Scientist: The target is a peptidoglycan binding-like domain-containing protein from Winkia neuii, with the sequence: MPATAAAGPMSSSTASTSVSTISSQRVLSARGKCWGRVSKPITVGGEVWAPATRNGGSVNCYLEVDQINHNYAVRALQYSLKYGERISYVSIDGYYGPSVRRAISRTQNIYGLAADGVYGPATGSRMLWHHNFYGNGRWK

The starting minibinder is: MTAAEILKKMIKRFKKRKSKMSPKTRKLTENFLKAGEKALKNNEPVDKEEFERVLFFLGGDPDDDDFDDDD

Modelled complex:
Amino acid sequence: MPATAAAGPMSSSTASTSVSTISSQRVLSARGKCWGRVSKPITVGGEVWAPATRNGGSVNCYLEVDQINHNYAVRALQYSLKYGERISYVSIDGYYGPSVRRAISRTQNIYGLAADGVYGPATGSRMLWHHNFYGNGRWK
Amino acid sequence: MTAAEILKKMIKRFKKRKSKMSPKTRKLTENFLKAGEKALKNNEPVDKEEFERVLFFLGGDPDDDDFDDDD
């Protein structure tokens, strides 16, 4: 009979900390929720609208599910999710709904981030942003 | 909106924002708008989704005195 087969560690672990609901994006976004947009240079040239604390403010802010409040920061995010990350089902309507959450989680997973569906500057610095003339690039 | 309506809004936003653009971006935008105007004058088809992308790009800072809210 063959020697003992190695029991591979194929078990998926679902262990989580007691307060694991806190997103690393929120923790890293010390300036709170994004409520505006800022012109952000990108690697391929030109500038794009990026979520910011306020219009012209800092990108160091977060976005999460909010289907009640229209938000120009969310529109900026949706635009580049749709055309930069090329996620065609995203609508540019200013509401962080289930489709945006799914798109962000997918984007985070692709870039090796915690895929919690909460946007923050770590996600923003990794994703592709769309410029209508220069194409897709990352923040400089 | 129709392509003509989108183009009209783009031209309005461009006039408000062109002084804040780099010279290269300004020229590219101007050429795009001129081509769009010519195409519509000649009843040639245009890429309406591309028009909407450029309209978004021209949207401006909402706190700016010249901000033009976009639907």
């Amino acid at each position: 009979m063959p020697a003992t087969a190695a029991a591979g560690p194929m078990s998926s672990s679902t262990a989580s900390t007691s307060v694991s609901t806190i997103s690393s994006q929120r923790v890293l976004s010390a300036r709170g929720k994004c409520w505006g947009r800022v012109s952000k240079p990108i690697t391929v040239g030109g500038e794009v609208w990026a979520p910011a604390t306020r219009n012209g403010g800092s990108v160091n802010c977060y976005l999460e599910v909010d289907q009640i409040n229209h938000n120009y920061a969310v529109r900026a995010l949706q635009y580049s999710l749709k055309y930069g990350e090329r996620i065609s089902y995203v609508s540019i309507d200013g509401y962080y709904g289930p489709s945006v959450r799914r798109a962000i989680s997918r984007t985070q997973n692709i870039y090796g981030l915690a895929a919690d569906g909460v946007y923050g500057p770590a996600t923003g610095s990794r994703m592709l942003w769309h410029h209508n003339f220069y194409g897709n690039g990352r923040w400089k | 909106m129709t392509a003509a309506e989108i183009l009209k809004k783009m031209i309005k936003r461009f006039k408000k924002r062109k002084s804040k653009m780099s010279p290269k971006t300004r020229k590219l935008t101007e050429n795009f708008l001129k081509a769009g105007e010519k195409a519509l004058k000649n009843n040639e088809p245009v890429d309406k989704e591309e028009f909407e992308r450029v309209l978004f790009f021209l949207g401006g800072d909402p706190d700016d005195d010249d901000f033009d809210d976009d639907d």

Where does it sit?

Colleague: On a largely aromatic surface that includes the target's Trp49, a helix bearing Tyr72, Tyr79 and Tyr83, and the stretch from His130 to Tyr134. All the structures and outcomes here are computed, and none has been checked by experiment.

Scientist: In the binder's third helix, Arg53 rests against the target's Tyr79 and Tyr83. Does swapping Arg53 to Lys damage binding?

Colleague: It doesn't; predicted binding improves, and this becomes the running best. Lysine keeps both tyrosines and adds a hydrogen bond to the target's His130, though some binder loop contacts disappear. The slimmer positive side chain may fit better beside the rings.

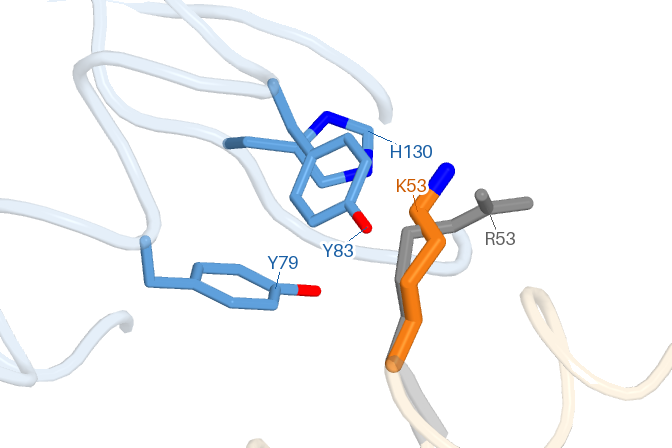
Arg53 to Lys near the target's Tyr79, Tyr83 and His130, with the old side chain gray, the new one orange and target residues blue. Here and below, any dashes link polar atoms that lie close in one sampled model; some don't hold up in repeat predictions, and the text doesn't count them.

Scientist: Lys24, in the second helix, grazes the target's Tyr134. With Lys24 to Phe, is binding tighter, looser or the same?

Colleague: Much looser, by prediction, so Lys24 stays. The ring does meet Tyr134, but the binder's Thr29 loses the target's Phe133. This spot may prefer a flexible, charged side chain.

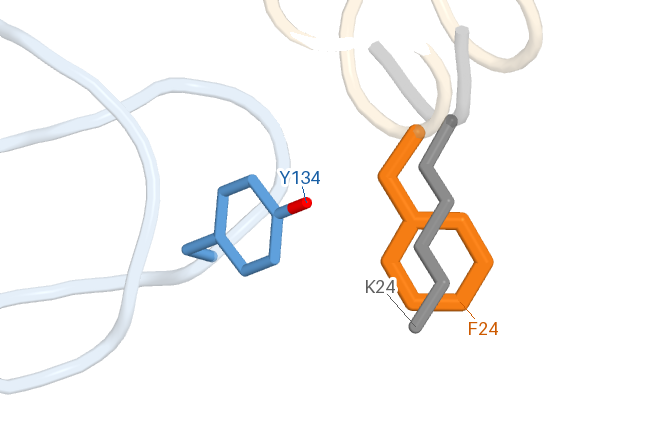
Lys24 to Phe beside the target's Tyr134.

Scientist: Lys53 touches the two tyrosines and His130, while Phe57, a turn along, lies against the target's His131 and Asn132. True or false: Lys53 to Ile with Phe57 to Thr changes little.

Colleague: False; predicted binding deteriorates, and both are dropped. Ile53 keeps the tyrosines but loses His130. Thr57 hydrogen-bonds to Asn132 but gives up His131 and a backbone bond to the target's Trp49. Either loss could be responsible.

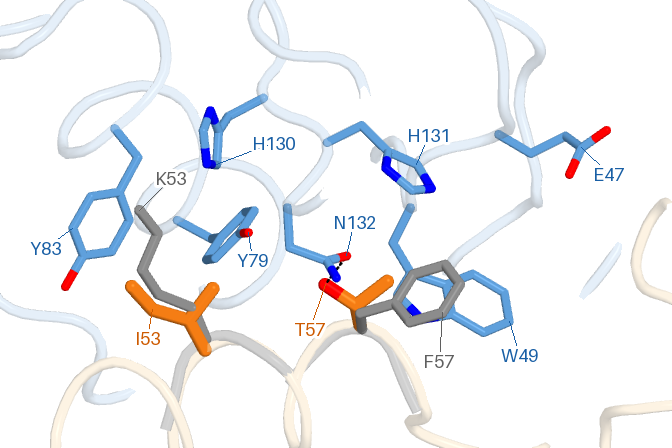
Lys53 to Ile and Phe57 to Thr, with target residues including Trp49, Tyr79, Tyr83 and His130 to Asn132.

Scientist: Thr25, in the second helix, only brushes Tyr134. Would Thr25 to Glu help or hurt, together with Lys53 to Arg at the tyrosine pair?

Colleague: Hurt, and badly, in the model, so neither is kept. Glu25 gains a hydrogen bond to His131, while Arg53 loses His130. Arginine has already proved less favorable there, but the glutamate may add its own cost.

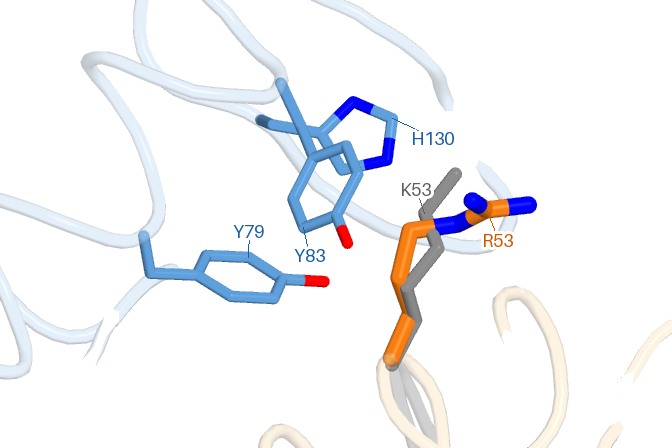
Lys53 to Arg near the target's Tyr79, Tyr83 and His130.

Scientist: How does Lys53 to Ser alone, at that same tyrosine and histidine patch, affect affinity?

Colleague: Predicted affinity falls sharply, with no reliable placement for the binder. Serine is probably too short to lie along the rings, so lysine stays.

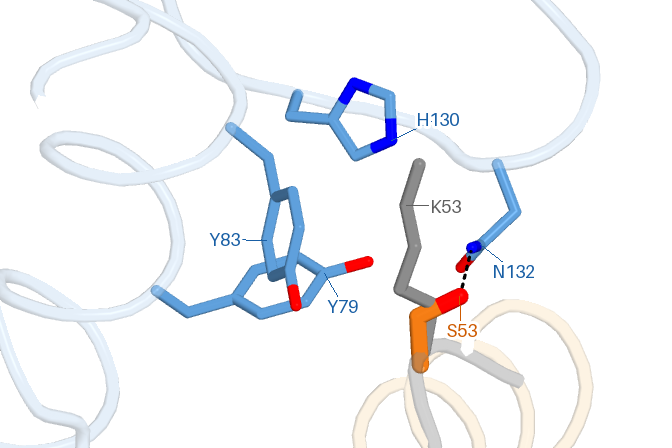
Lys53 to Ser with the target's Tyr79, Tyr83, His130 and Asn132.

Scientist: Phe57 contacts His131 and Asn132, and Phe67, in the binder's tail, skims the target's Asn71. Does Phe57 to Ile with Phe67 to Tyr damage binding?

Colleague: It doesn't; predicted binding improves greatly, making this the running best. Ile57 keeps His131 and the backbone bond to Trp49, and Tyr67 settles against the target's Arg37 and Tyr72. A compact hydrophobe and a more polar ring may each fit better, but their effects can't be separated. Lys53 loses His130, so that bond seems dispensable.

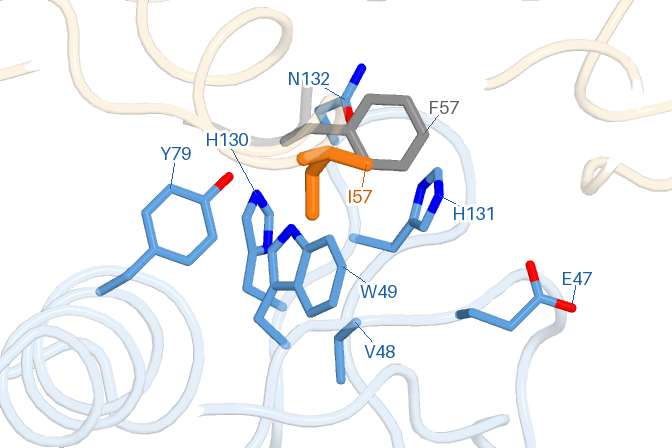
Phe57 to Ile, with target residues including Trp49, Tyr79, His131 and Asn132.

Scientist: In the second helix, Lys24 now leans on Tyr134, and Phe32 on Phe133. What's the verdict on Lys24 to Arg with Phe32 to Lys?

Colleague: Looser, as modelled, and the mutant is set aside. Both keep their partners, but Tyr67 loses Arg37 and Tyr72. Lysine may be a poor substitute for a ring against Phe133, though neither swap is isolated.

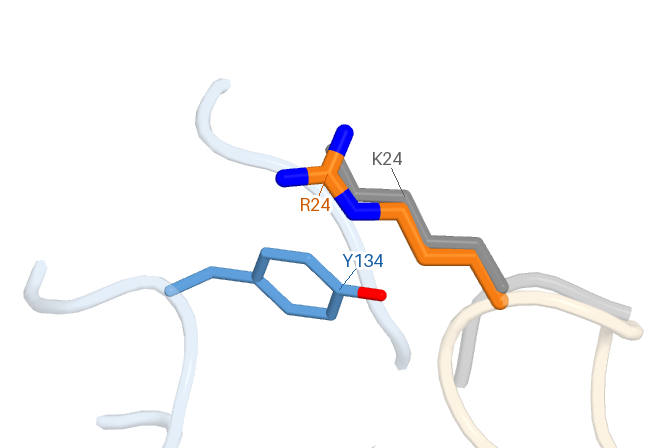
Lys24 to Arg beside the target's Tyr134.

Scientist: Leu28, also in that helix, touches Phe133 and Tyr134, and Tyr67 touches Arg37 and Tyr72. True or false: Leu28 to Tyr with Tyr67 to Ser changes little.

Colleague: False; predicted binding deteriorates severely, with no trustworthy arrangement of the complex. Tyr28 might crowd its neighbors, or Ser67 might leave too little surface. Both are rejected.

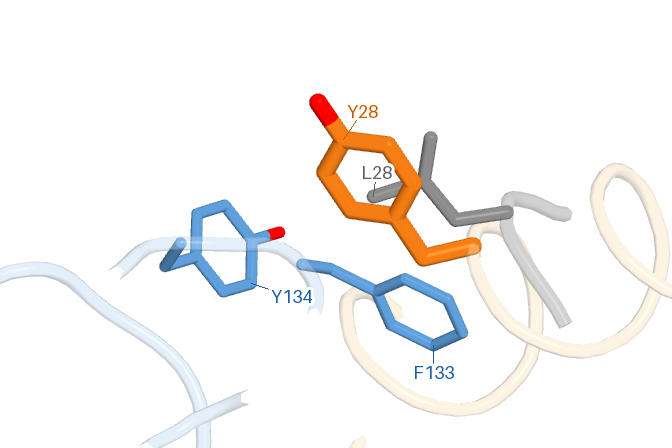
Leu28 to Tyr with the target's Phe133 and Tyr134.

Scientist: Would Lys24 to Arg, at Tyr134, help or hurt alongside Asn31 to Ala? Asn31 is in the same helix, with no lasting target contact.

Colleague: Help, the prediction says, and this becomes the running best. Arg24 stays on Tyr134, and Ala31 still has no steady partner. In the tail, Asp64 gains a hydrogen bond to the target's Tyr72, and Tyr67 and Asp68 bond to its Asn55. Alanine may steady the helix, but local contacts don't explain the gain. It does cast suspicion on Lys32 in the earlier pairing.

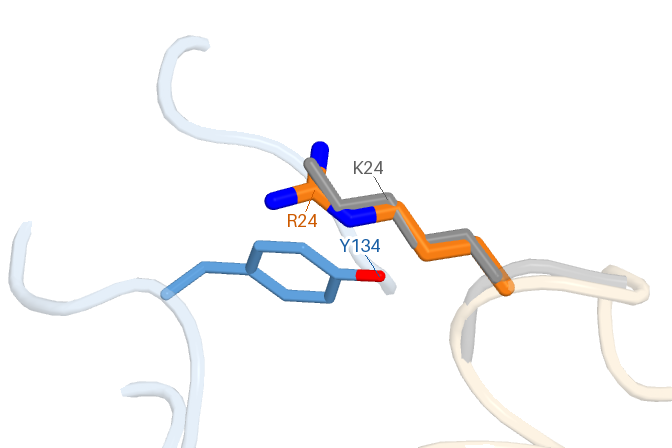
Lys24 to Arg with the target's Tyr134.

Scientist: Lys53 lies on Tyr79 and Tyr83. Phe56, in the same helix, nestles among the target's Trp49, Arg75, Ala76 and Tyr79. What do Lys53 to Glu and Phe56 to Tyr do to affinity?

Colleague: Expected affinity drops steeply, and the binder has no dependable position, so both are discarded. A negative charge may suit the tyrosine faces poorly, and the added hydroxyl may crowd the pocket.

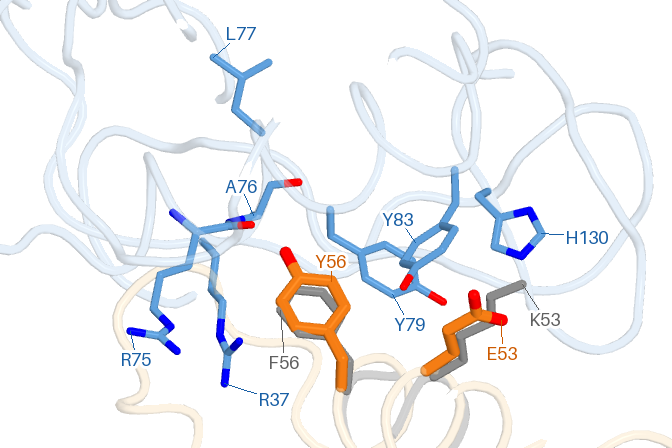
Phe56 to Tyr and Lys53 to Glu, overlaid on the earlier pose, with target residues including Arg75, Ala76, Tyr79 and Tyr83.

Scientist: Glu49, in the third helix, hydrogen-bonds to Tyr83. The tail's Asp69 forms a salt bridge with Arg37 and touches Trp49. Does Glu49 to Leu with Asp69 to Gly damage binding?

Colleague: It doesn't; predicted binding is about stable, and the running best stands. Both replacements make only glancing contact, so those polar links appear to contribute little, perhaps because water competes for them.

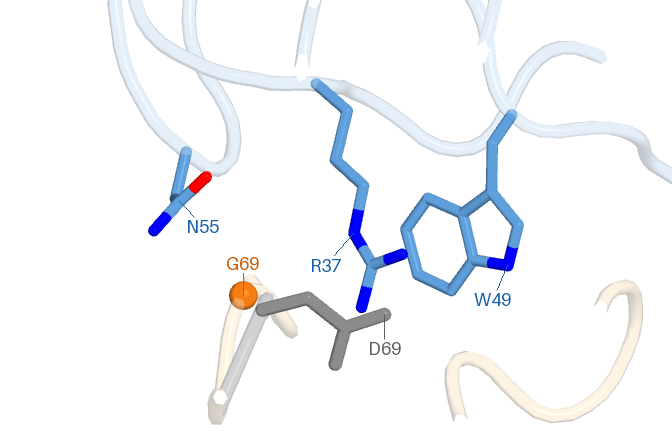
Asp69 to Gly near the target's Arg37, Trp49 and Asn55.

Scientist: Phe56 fills its pocket by Trp49, while the tail's Asp70 has no regular partner. Tighter, looser or the same for Phe56 to Leu with Asp70 to Asn?

Colleague: Far looser, in the prediction, and neither is retained. Leu56 holds no steady target contact, nor does Asn70. Losing the ring is the likelier cause, since leucine offers less flat surface.

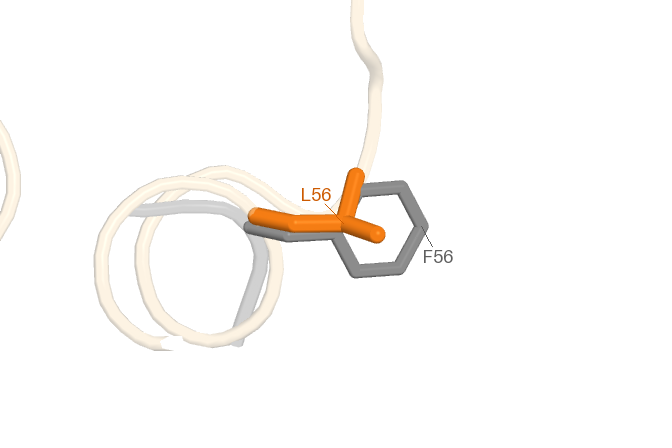
Phe56 to Leu, with the old binder overlaid on the new pose and no target residue close enough to draw.

Scientist: Phe32 sits against the target's Phe133. True or false: Phe32 to Tyr changes very little.

Colleague: True, as computed, so Phe32 remains. Tyrosine keeps the contact, and the binder's Ile57 picks up Tyr79. Either ring seems to serve here.

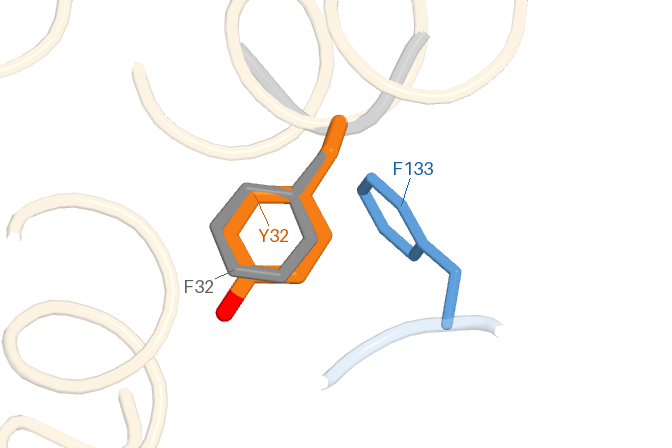
Phe32 to Tyr beside the target's Phe133.

Scientist: Glu50, in the third helix, just reaches Asn132. Would Glu50 to Asp help or hurt, with Phe56 to Tyr in the pocket?

Colleague: Hurt, by prediction, so both are left behind. Asp50 loses its faint contact. Tyr56 keeps Trp49 and Tyr79 but loses Arg75 and Ala76, and the tail's bonds to Asn55 go. The hydroxyl may keep the ring from seating fully, though Asp50 could contribute.

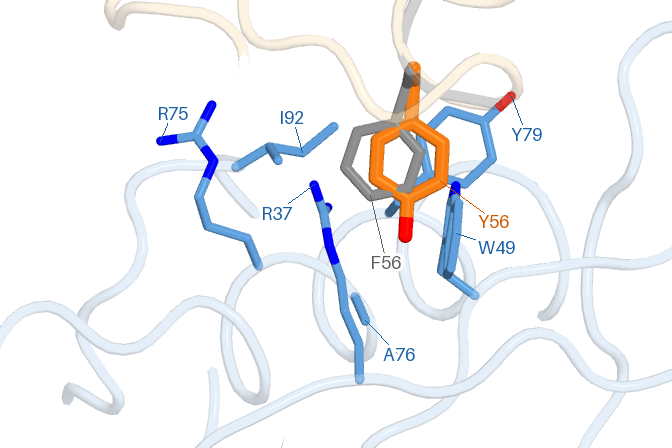
Phe56 to Tyr, with target residues including Trp49, Arg75, Ala76 and Tyr79.

Scientist: Arg17, in the first helix, lies against Trp49, and Lys53 against the tyrosines. How does affinity respond to Arg17 to Leu with Lys53 to Arg?

Colleague: Modelled affinity decreases, and the running best holds. Leu17 loses Trp49, and the binder's Asp69 loses both Trp49 and Arg37. Arg53 adds a hydrogen bond to Asn132. Losing a positive charge against tryptophan may matter, but so may the bulkier residue at 53.

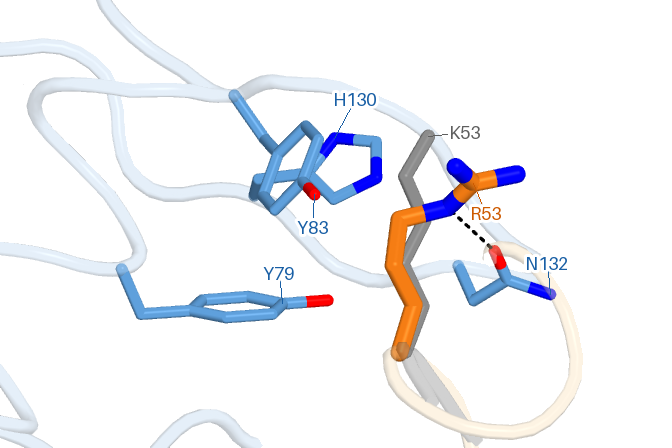
Lys53 to Arg near the target's Tyr79, Tyr83, His130 and Asn132.

Scientist: Does Asp69 to Asn, at the salt bridge with Arg37, damage binding?

Colleague: It doesn't; predicted binding is essentially unchanged, and Asp69 stays. Asparagine touches Arg37, Trp49 and Asn55 without the bridge, again suggesting that this charge is optional.

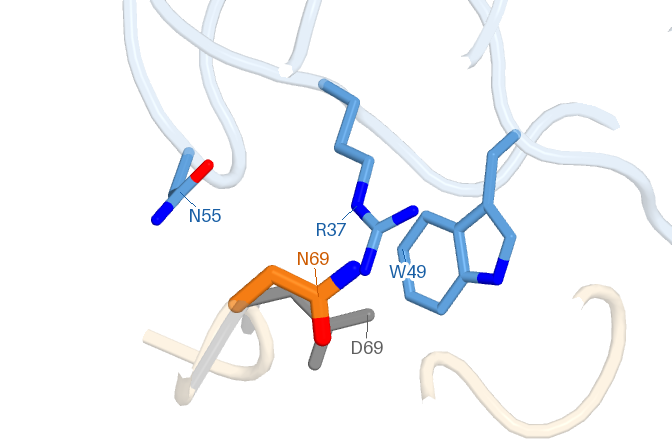
Asp69 to Asn near the target's Arg37, Trp49 and Asn55.

Scientist: Which design comes out best?

Colleague: The one carrying Arg24, Ala31, Lys53, Ile57 and Tyr67. It is predicted to bind far better than the start, with a confidently modelled interface. Its sequence is: MTAAEILKKMIKRFKKRKSKMSPRTRKLTEAFLKAGEKALKNNEPVDKEEFEKVLFILGGDPDDDDYDDDD

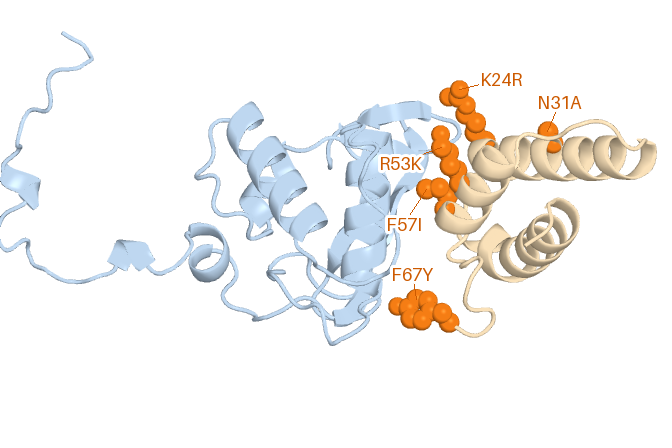
The final complex, with the target pale blue, the binder pale orange and the side chains that differ from the start as orange spheres.

Scientist: So what does this target want from a binder?

Colleague: The predictions favor phenylalanine at binder position 56, among the target's Trp49, Arg75, Ala76 and Tyr79, and lysine at 53, along Tyr79 and Tyr83. They favor Ile57 against His131 and Tyr67 by Arg37 and Tyr72, supported only as a pair, as are Arg24 and Ala31. The target's Phe133 and Tyr134 appear to suit leucine at 28, either aromatic ring at 32 and a long positive side chain at 24. Arg17 is probably worth keeping against Trp49, while the binder's acids at 49 and 69 look replaceable.

Avoid serine or arginine at 53 and phenylalanine at 24. Evidence from paired swaps also argues, less firmly, against glutamate or isoleucine at 53, leucine or tyrosine at 56, and lysine at 32.